Scientist: The target is a nuclear transport factor 2 family protein from Microbacterium: MNEVERRLDRVESELAIHRLAAEYCHGADKRDLDRFLAVWAPTGVWHIDDDARFEGREAIARVVQAQWRTFPQYVHWTTNHTVSVDGDTAHGECDVAVLVHLHSGRWVRTGGTYRDQYRRIDGRWLITHRDASTRFDVDPTPNEDEIRLRFEDG

The starting design is a 64-residue minibinder: DEAEELGEELFEFKFFDGGKMSPEQRKALRKLVKKMMNFLVFGDDEDIDLSEIKEEFEELKEKL

Structure prediction before any mutation:
Amino acid sequence: MNEVERRLDRVESELAIHRLAAEYCHGADKRDLDRFLAVWAPTGVWHIDDDARFEGREAIARVVQAQWRTFPQYVHWTTNHTVSVDGDTAHGECDVAVLVHLHSGRWVRTGGTYRDQYRRIDGRWLITHRDASTRFDVDPTPNEDEIRLRFEDG
Amino acid sequence: DEAEELGEELFEFKFFDGGKMSPEQRKALRKLVKKMMNFLVFGDDEDIDLSEIKEEFEELKEKL
């Protein structure tokens, strides 16, 4: 591989890895299981705060489906992506913000950091490990009680 | 359906009452959230008692 091809491979790899973060959010937020699972390696590990670990696509599917059963809806945004590629392995991180709708009618904001590991498997970049850490606790909207009761006044 | 309702309640409690907790109480809440997550994901495949989770949550709420 000449130097130009090597540089293109690095650029293409970084773009593909950034896309994984976006596809994760689309899959989760739109309840698209196939799209969500497609970002993960078959042996992928989802580590959520402290010691909650879920290994493999079957376990990962159970986690996201449990979230869908628990919450009426949510929306994820990821930003501040950094990625370091070394051949067929990579690592990176991004920040995430999530807006969650509760059955009470309230909306809550949460967020944190994803620290990720990736591998290129059969020409495709996939998430092999995502460490999701909550960084801020509760930041309710200023008028959450008013919002919840507003339809009764108007 | 009962499990999902409890899970959402625990999540909401974290957001709206977590600031009133001592470090020890926050640690207890995190442990409880972990138990609840495992129950929602694995259910009967784990030796997890939903009634125990519910009882621990009520005890935590009573101390606030």
């Amino acid at each position: 591989m000449n130097e130009v091809e090597r540089r293109l491979d690095r650029v293409e790899s970084e773009l593909a890895i950034h896309r994984l973060a976006a596809e994760y959010c689309h899959g989760a937020d739109k309840r698209d299981l196939d799209r969500f699972l497609a970002v993960w390696a078959p042996t992928g590990v989802w580590h959520i705060d402290d010691d909650a670990r879920f290994e493999g696509r079957e376990a990962i599917a159970r986690v996201v489906q449990a979230q869908w059963r628990t919450f009426p809806q949510y929306v994820h945004w990821t930003t501040n992506h950094t990625v370091s590629v070394d051949g067929d392995t990579a690592h990176g991180e991004c920040d995430v913000a999530v807006l969650v709708h509760l059955h009470s009618g309230r909306w809550v904001r949460t967020g944190g950091t994803y620290r990720d590991q990736y591998r290129r498997i059969d020409g495709r970049w996939l998430i092999t490990h995502r460490d999701a850490s909550t960084r801020f606790d509760v930041d309710p909207t200023p008028n959450e009680d008013e919002i919840r009761l507003r339809f009764e006044d108007g | 359906d009962e499990a999902e309702e409890l899970g959402e309640e625990l999540f909401e409690f974290k957001f709206f009452d977590g600031g009133k907790m001592s470090p020890e109480q926050r640690k207890a809440l995190r442990k409880l959230v972990k138990k609840m997550m495992n129950f929602l994901v694995f259910g009967d495949d784990e030796d997890i008692d939903l009634s125990e989770i519910k009882e621990e949550f009520e005890e935590l709420k009573e101390k606030l």

Colleague: All the structures and binding outcomes here are computed predictions, and none has been measured.

Scientist: In the binder's first helix, E4 rests against target R69 and T70, forming a salt bridge with R69. Does E4A favour or disfavour complex formation?

Colleague: It is predicted to favour it, so the change stays. A4 still touches R69 and binder D1 takes over the salt bridge, while binder M37 loses target I48. That exchange doesn't clearly explain the gain.

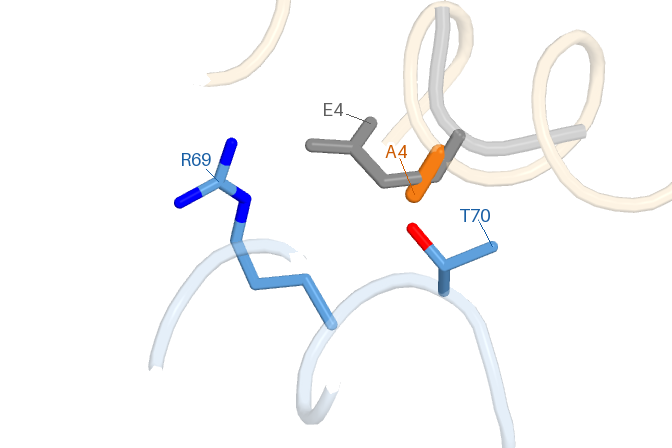
E4A beside target R69 and T70, with the old side chain in gray, the new in orange and target residues in blue. These views use one predicted model apiece and draw its polar contacts as dashes; the description keeps to bonds found in a majority of the models.

Scientist: On the same helix, E12 touches target L102, hydrogen-bonds to S104 and pairs with R106. Does E12Y leave binding better or worse?

Colleague: Far worse, by prediction, so it is dropped. Tyrosine meets target L102 and V108 and hydrogen-bonds to R106 and D139. Being neutral, it cannot replace the salt bridge, which probably matters.

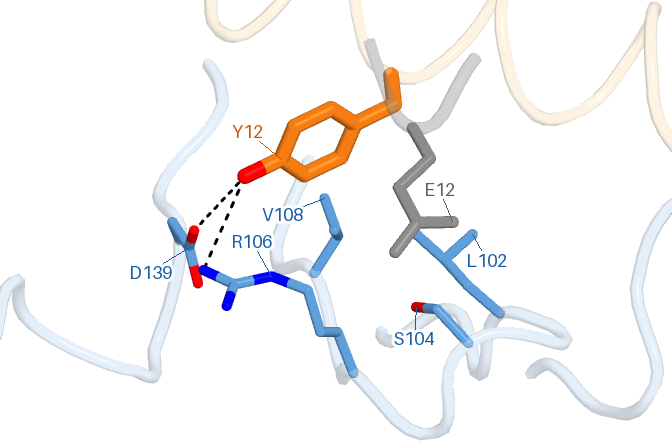
E12Y with target L102, S104, R106, V108 and D139.

Scientist: What should we expect from E8D, E12W and F42G? Besides E12, these alter first-helix E8, which lies against target F71, L102 and H103 and hydrogen-bonds to H103's backbone and side chain, and second-helix F42, which touches target F54.

Colleague: Probably much diminished binding. No reliable bound arrangement emerges, so there are no new contacts to interpret, and no one change can be blamed.

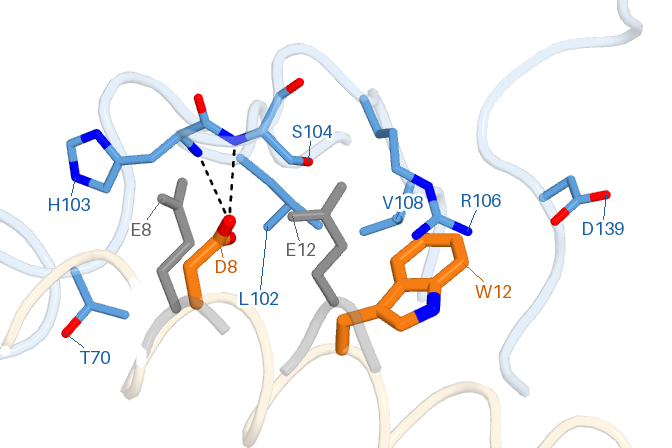
E8D and E12W near target L102, H103, S104 and R106.

Scientist: Binder F11, in the first helix, nestles among target F71, V100, L102 and V108, while second-helix L40 makes a backbone hydrogen bond to target R69. How would you characterise E8W, F11I and L40Y together?

Colleague: Unfavourable: predicted binding suffers. The binder shifts, with W8 bonding to target R69's backbone, I11 touching target T70 and F71, and Y40 meeting target A66. Losing the H103 hydrogen bonds may contribute.

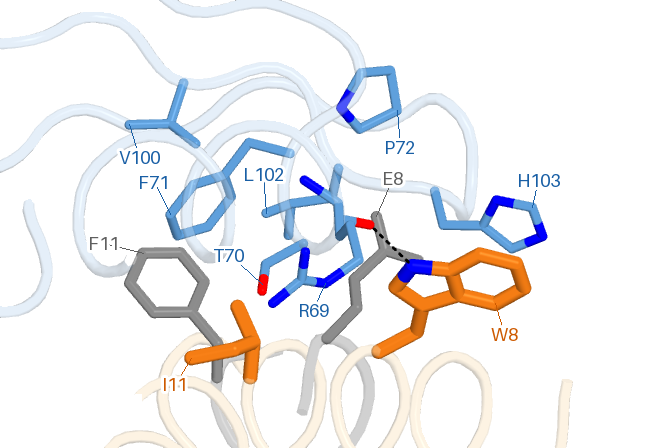
E8W and F11I among target R69, T70, F71, V100, L102 and H103.

Scientist: Compare F11I alone, in that same hydrophobic patch, with the best design so far. Which binds more tightly?

Colleague: The best design so far is predicted to. Isoleucine reaches only target F71, which suggests that phenylalanine's broad ring is needed to span the patch.

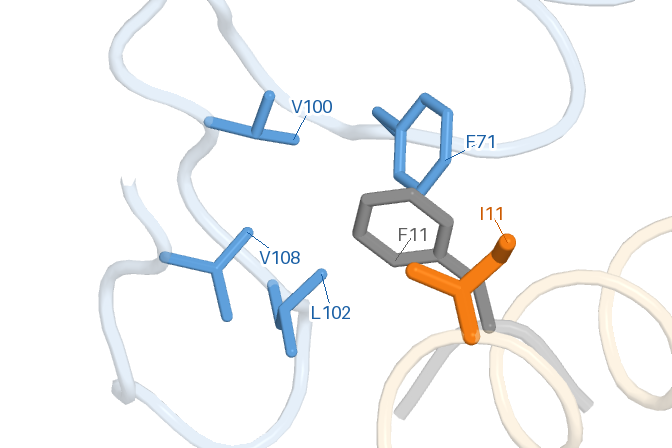
F11I against target F71, V100, L102 and V108.

Scientist: Is complex formation favoured by E8L alone, replacing the glutamate bonded to target H103?

Colleague: It is strongly disfavoured in the prediction, and the binder cannot be placed with confidence. Leucine's side chain cannot hydrogen-bond, so those bonds may be an anchor.

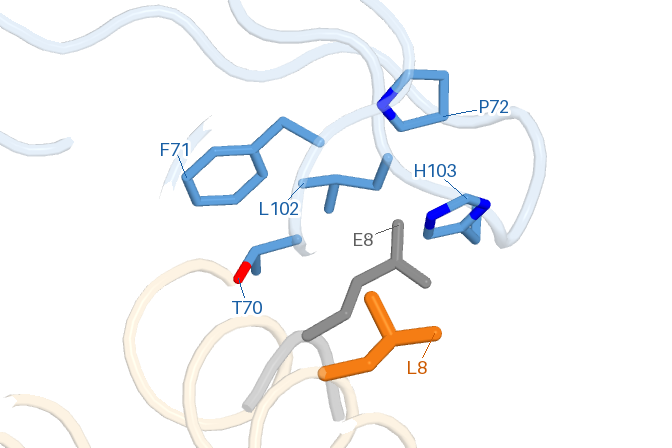
E8L near target F71, L102 and H103.

Scientist: D1, at the binder's tip, pairs with target R69, and first-helix F16 leans on target R106, V108 and P140. Is binding better or worse with D1E, E8M and F16V?

Colleague: Worse, as modelled. The binder moves, E1 finds no stable partner, M8 keeps only packing against target H103, and V16 just grazes R106 and P140. Any of these losses could contribute.

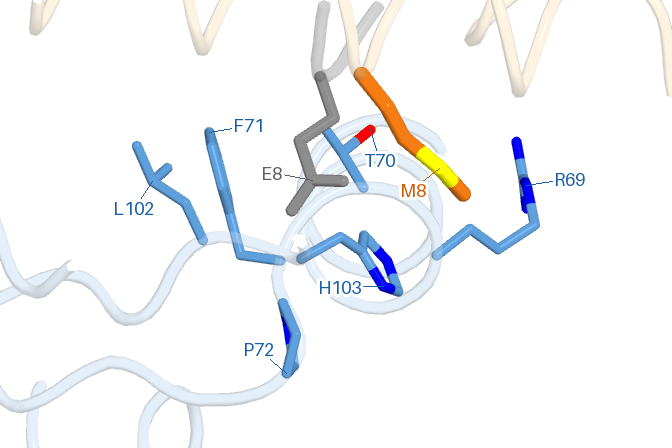
E8M beside target F71, L102 and H103.

Scientist: What is the expected outcome of D1S, which removes the charge facing target R69?

Colleague: Probably much weaker binding. Serine makes no lasting target contact. With binder E4 already gone, D1's salt bridge may be important for holding this end down.

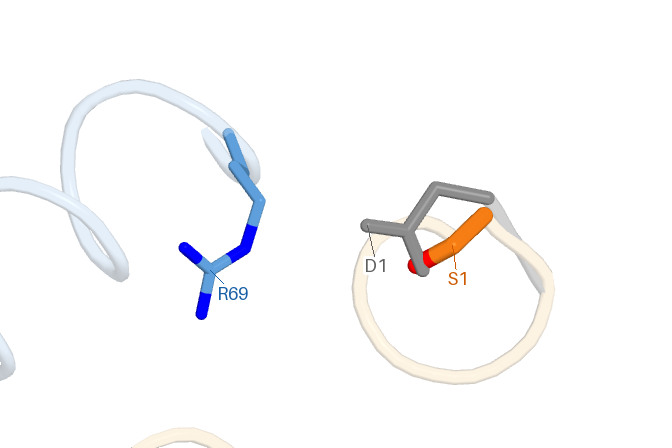
D1S with target R69.

Scientist: E5, in the binder's first helix, has no steady partner on the target. What effect does E5R have?

Colleague: A favourable one: predicted binding improves, and it joins E4A. Arginine hydrogen-bonds to the backbone of target R69 and T70. Its length and hydrogen-bond donors probably suit carbonyls exposed at the end of that target helix.

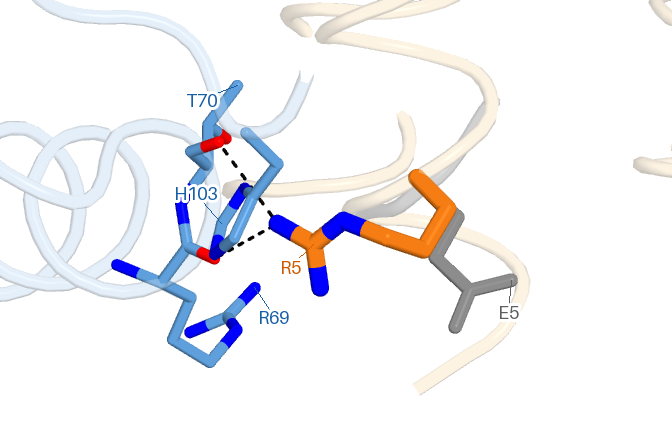
E5R near target R69, T70 and H103.

Scientist: Which binds more tightly, the E8Y variant or the best design so far, with its glutamate bonded to target H103?

Colleague: The best design so far, by a wide predicted margin. Y8 touches H103 without hydrogen bonds, and binder R5 loses its bonds to the target backbone. The bulky ring may unsettle this stretch of helix.

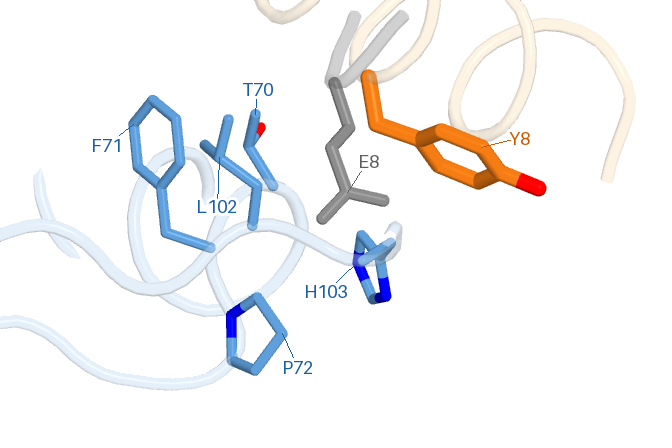
E8Y among target T70, F71, L102 and H103.

Scientist: Do F15A, F16Y and M37L favour the complex? First-helix F15 touches target V108, T110 and D137, its neighbour F16 touches target R106, V108 and P140, and second-helix M37 touches target F54.

Colleague: They are predicted to, and all three are kept. A15 retains V108, L37 retains F54, and binder K14 gains packing against D137. Y16 lies against target R106 and D139 and hydrogen-bonds to W107's backbone. Its hydroxyl may suit this polar edge, but no variant isolates that change.

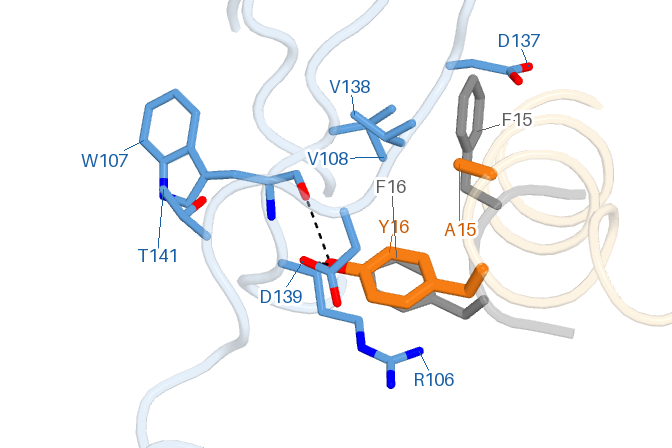
F16Y and F15A with target R106, W107, V108, D137 and D139.

Scientist: Is binding better or worse with K14N, N38Q and K63S? Binder K14 forms a salt bridge with target D137, second-helix N38 brushes target F54, and third-helix K63 has no regular contact.

Colleague: Neither; predicted binding is about equal, and they aren't adopted. N14 skims target D137 and V138, Q38 skims target A52 and F54, and S63 stays unengaged. That salt bridge seems dispensable, at least in this combination.

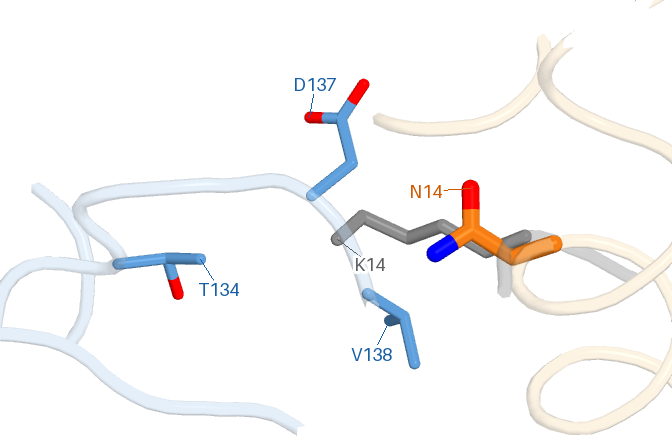
K14N near target T134, D137 and V138.

Scientist: What do you expect from A4E, F11W and E12T? At present A4 touches target R69, F11 fills the hydrophobic patch, and E12 bonds to target S104 and R106.

Colleague: Probably greatly diminished binding. E4 regains its salt bridge, but binder D1 and R5 lose their bonds to the target. W11 trades target L102 for T110, and T12 hardly reaches L102. The lost polar links are plausible causes, though the changes can't be separated.

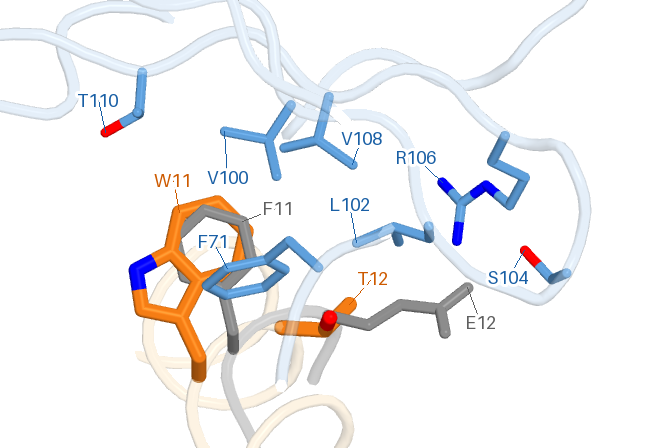
F11W and E12T among target F71, L102, S104, R106 and T110.

Scientist: In the binder's second helix, L37 touches target F54, and V41 sits against target F54, R62 and V63. Characterise E12T combined with L37M and V41S.

Colleague: Unfavourable: modelled binding suffers. T12 keeps only target L102, M37 adds target I48, and S41 loses F54. Both the missing glutamate and a small polar residue on a hydrophobic surface could be costly.

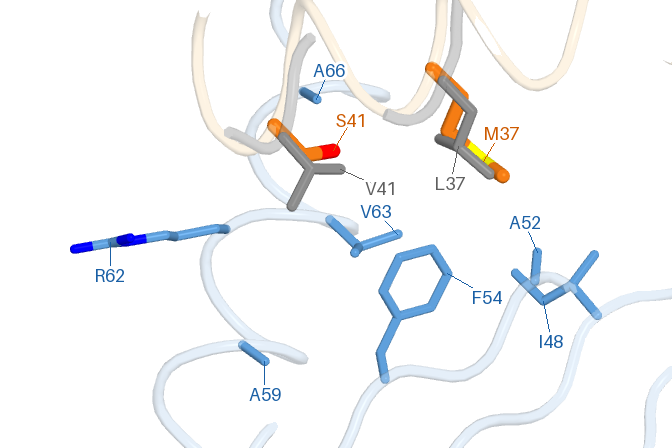
V41S and L37M against target I48, F54, R62 and V63.

Scientist: Binder A15 touches target V108, and Y16 engages target R106, W107 and D139. Which binds more tightly, a variant with E8R, A15L and Y16D, or the best design so far?

Colleague: The prediction strongly prefers the best design so far. L15 keeps V108, and D16 pairs with R106. R8 bonds to target H103 and the backbone of R69 and T70, while binder R5 and D1 lose their links there. The two binder arginines may compete for one site.

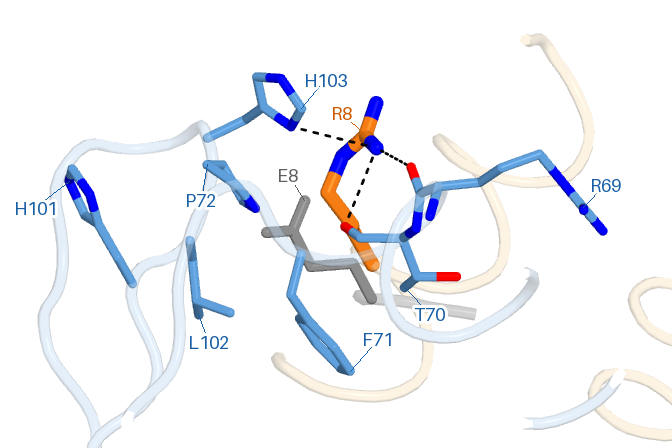
E8R with target R69, T70 and H103.

Scientist: Do E8N, E12T and A15N favour the complex? The old residues face target H103, R106 and V108, respectively.

Colleague: They are predicted to disfavour it heavily, and no dependable placement emerges. Removing both glutamates probably strips away important polar anchors, though N15 could also contribute.

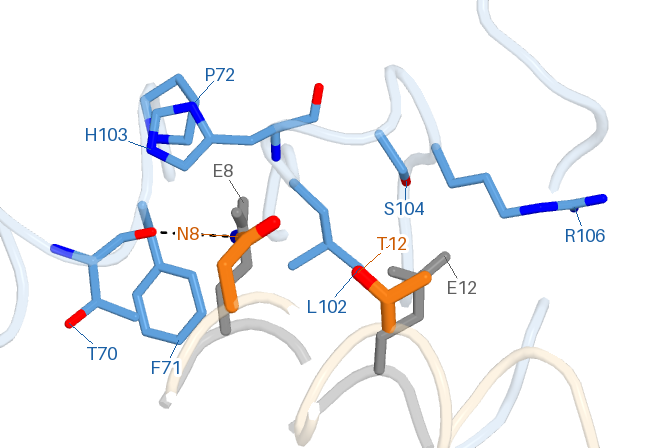
E8N and E12T near target L102, H103, S104 and R106.

Scientist: Does E12I alone, replacing the partner of target S104 and R106, leave binding better or worse?

Colleague: Worse, by prediction. Isoleucine still touches target L102 but loses both polar links, and binder Y16 swaps its hydrogen bond from target W107 to R106. As with tyrosine, packing apparently cannot substitute for the carboxylate.

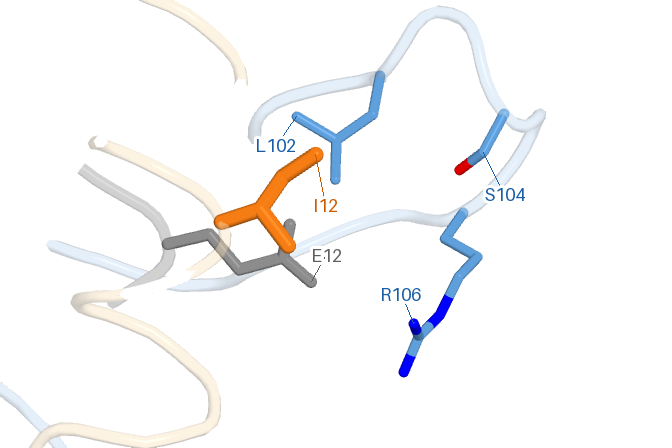
E12I beside target L102, S104 and R106.

Scientist: What is expected of A4R, A15V and K34F? The alanines touch target R69 and V108, respectively, and second-helix K34 lies against target D51, bonding to its backbone.

Colleague: Probably far weaker binding. R4 extends to target T70 and H103, V15 adds target D137, and F34 touches target D51 and A52 without the hydrogen bond. Binder D1 and R5 lose their bonds, perhaps crowded by R4.

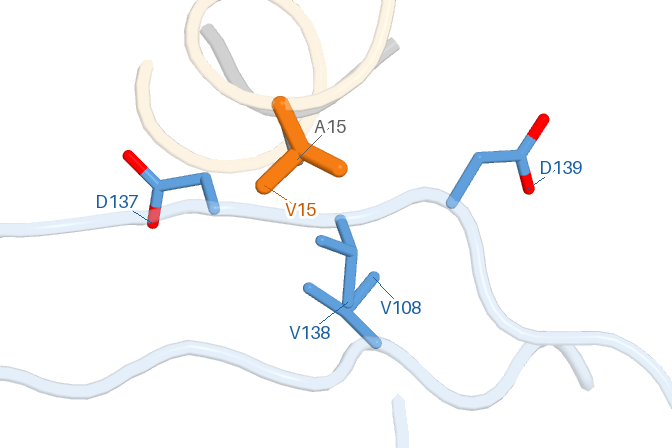
A15V with target V108, D137, V138 and D139.

Scientist: What is the effect of K34S, D49T and I53L? Binder K34 bonds to target D51, while binder D49, in a loop, and I53, in the third helix, make no sustained contact.

Colleague: Favourable: predicted binding improves, and all three stay. S34 still touches D51, binder N38 now bonds to that residue's backbone, and binder L37 reaches target I48. T49 and L53 remain unengaged. The smaller serine may let the second helix settle, but the other changes could act indirectly.

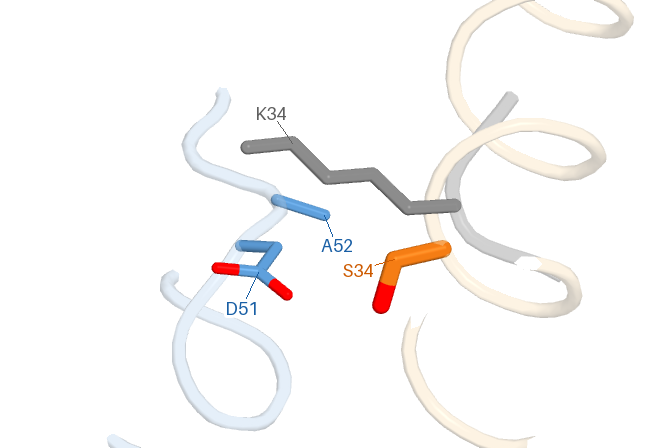
K34S beside target D51 and A52.

Scientist: Which design is best overall?

Colleague: The one carrying E4A, E5R, F15A, F16Y, K34S, M37L, D49T and I53L. It has a confidently modelled interface and is predicted to bind far better than the start: DEAARLGEELFEFKAYDGGKMSPEQRKALRKLVSKMLNFLVFGDDEDITLSELKEEFEELKEKL

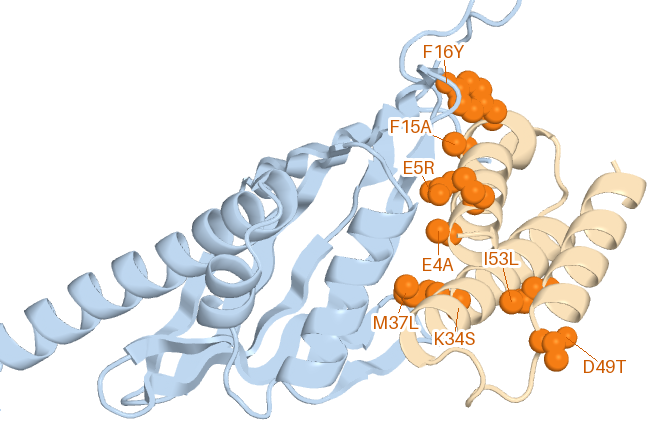
The final complex, with the target in pale blue, the binder in pale orange and side chains that differ from the start as orange spheres.

Scientist: So what does this target want from a binder?

Colleague: The predictions favour a first helix with a hydrophobic centre and specific polar anchors. Binder F11 covers target F71, V100, L102, V108 and T110, flanked by glutamate at 8 for target H103 and glutamate at 12 for target S104 and R106. Around target R69 and T70, they favour aspartate at 1, alanine at 4 and arginine at 5.

With support only from combined changes, they also favour alanine at 15, tyrosine at 16 for target W107's backbone, serine at 34 beside target D51, and hydrophobic residues at 37 and 41 against target F54.

They argue against replacing either anchoring glutamate, shrinking F11 or removing D1's charge. Be wary, too, of larger residues at 4 and 8: even when they make new contacts, the bonds of binder D1 or R5 tend to disappear and predicted binding falls.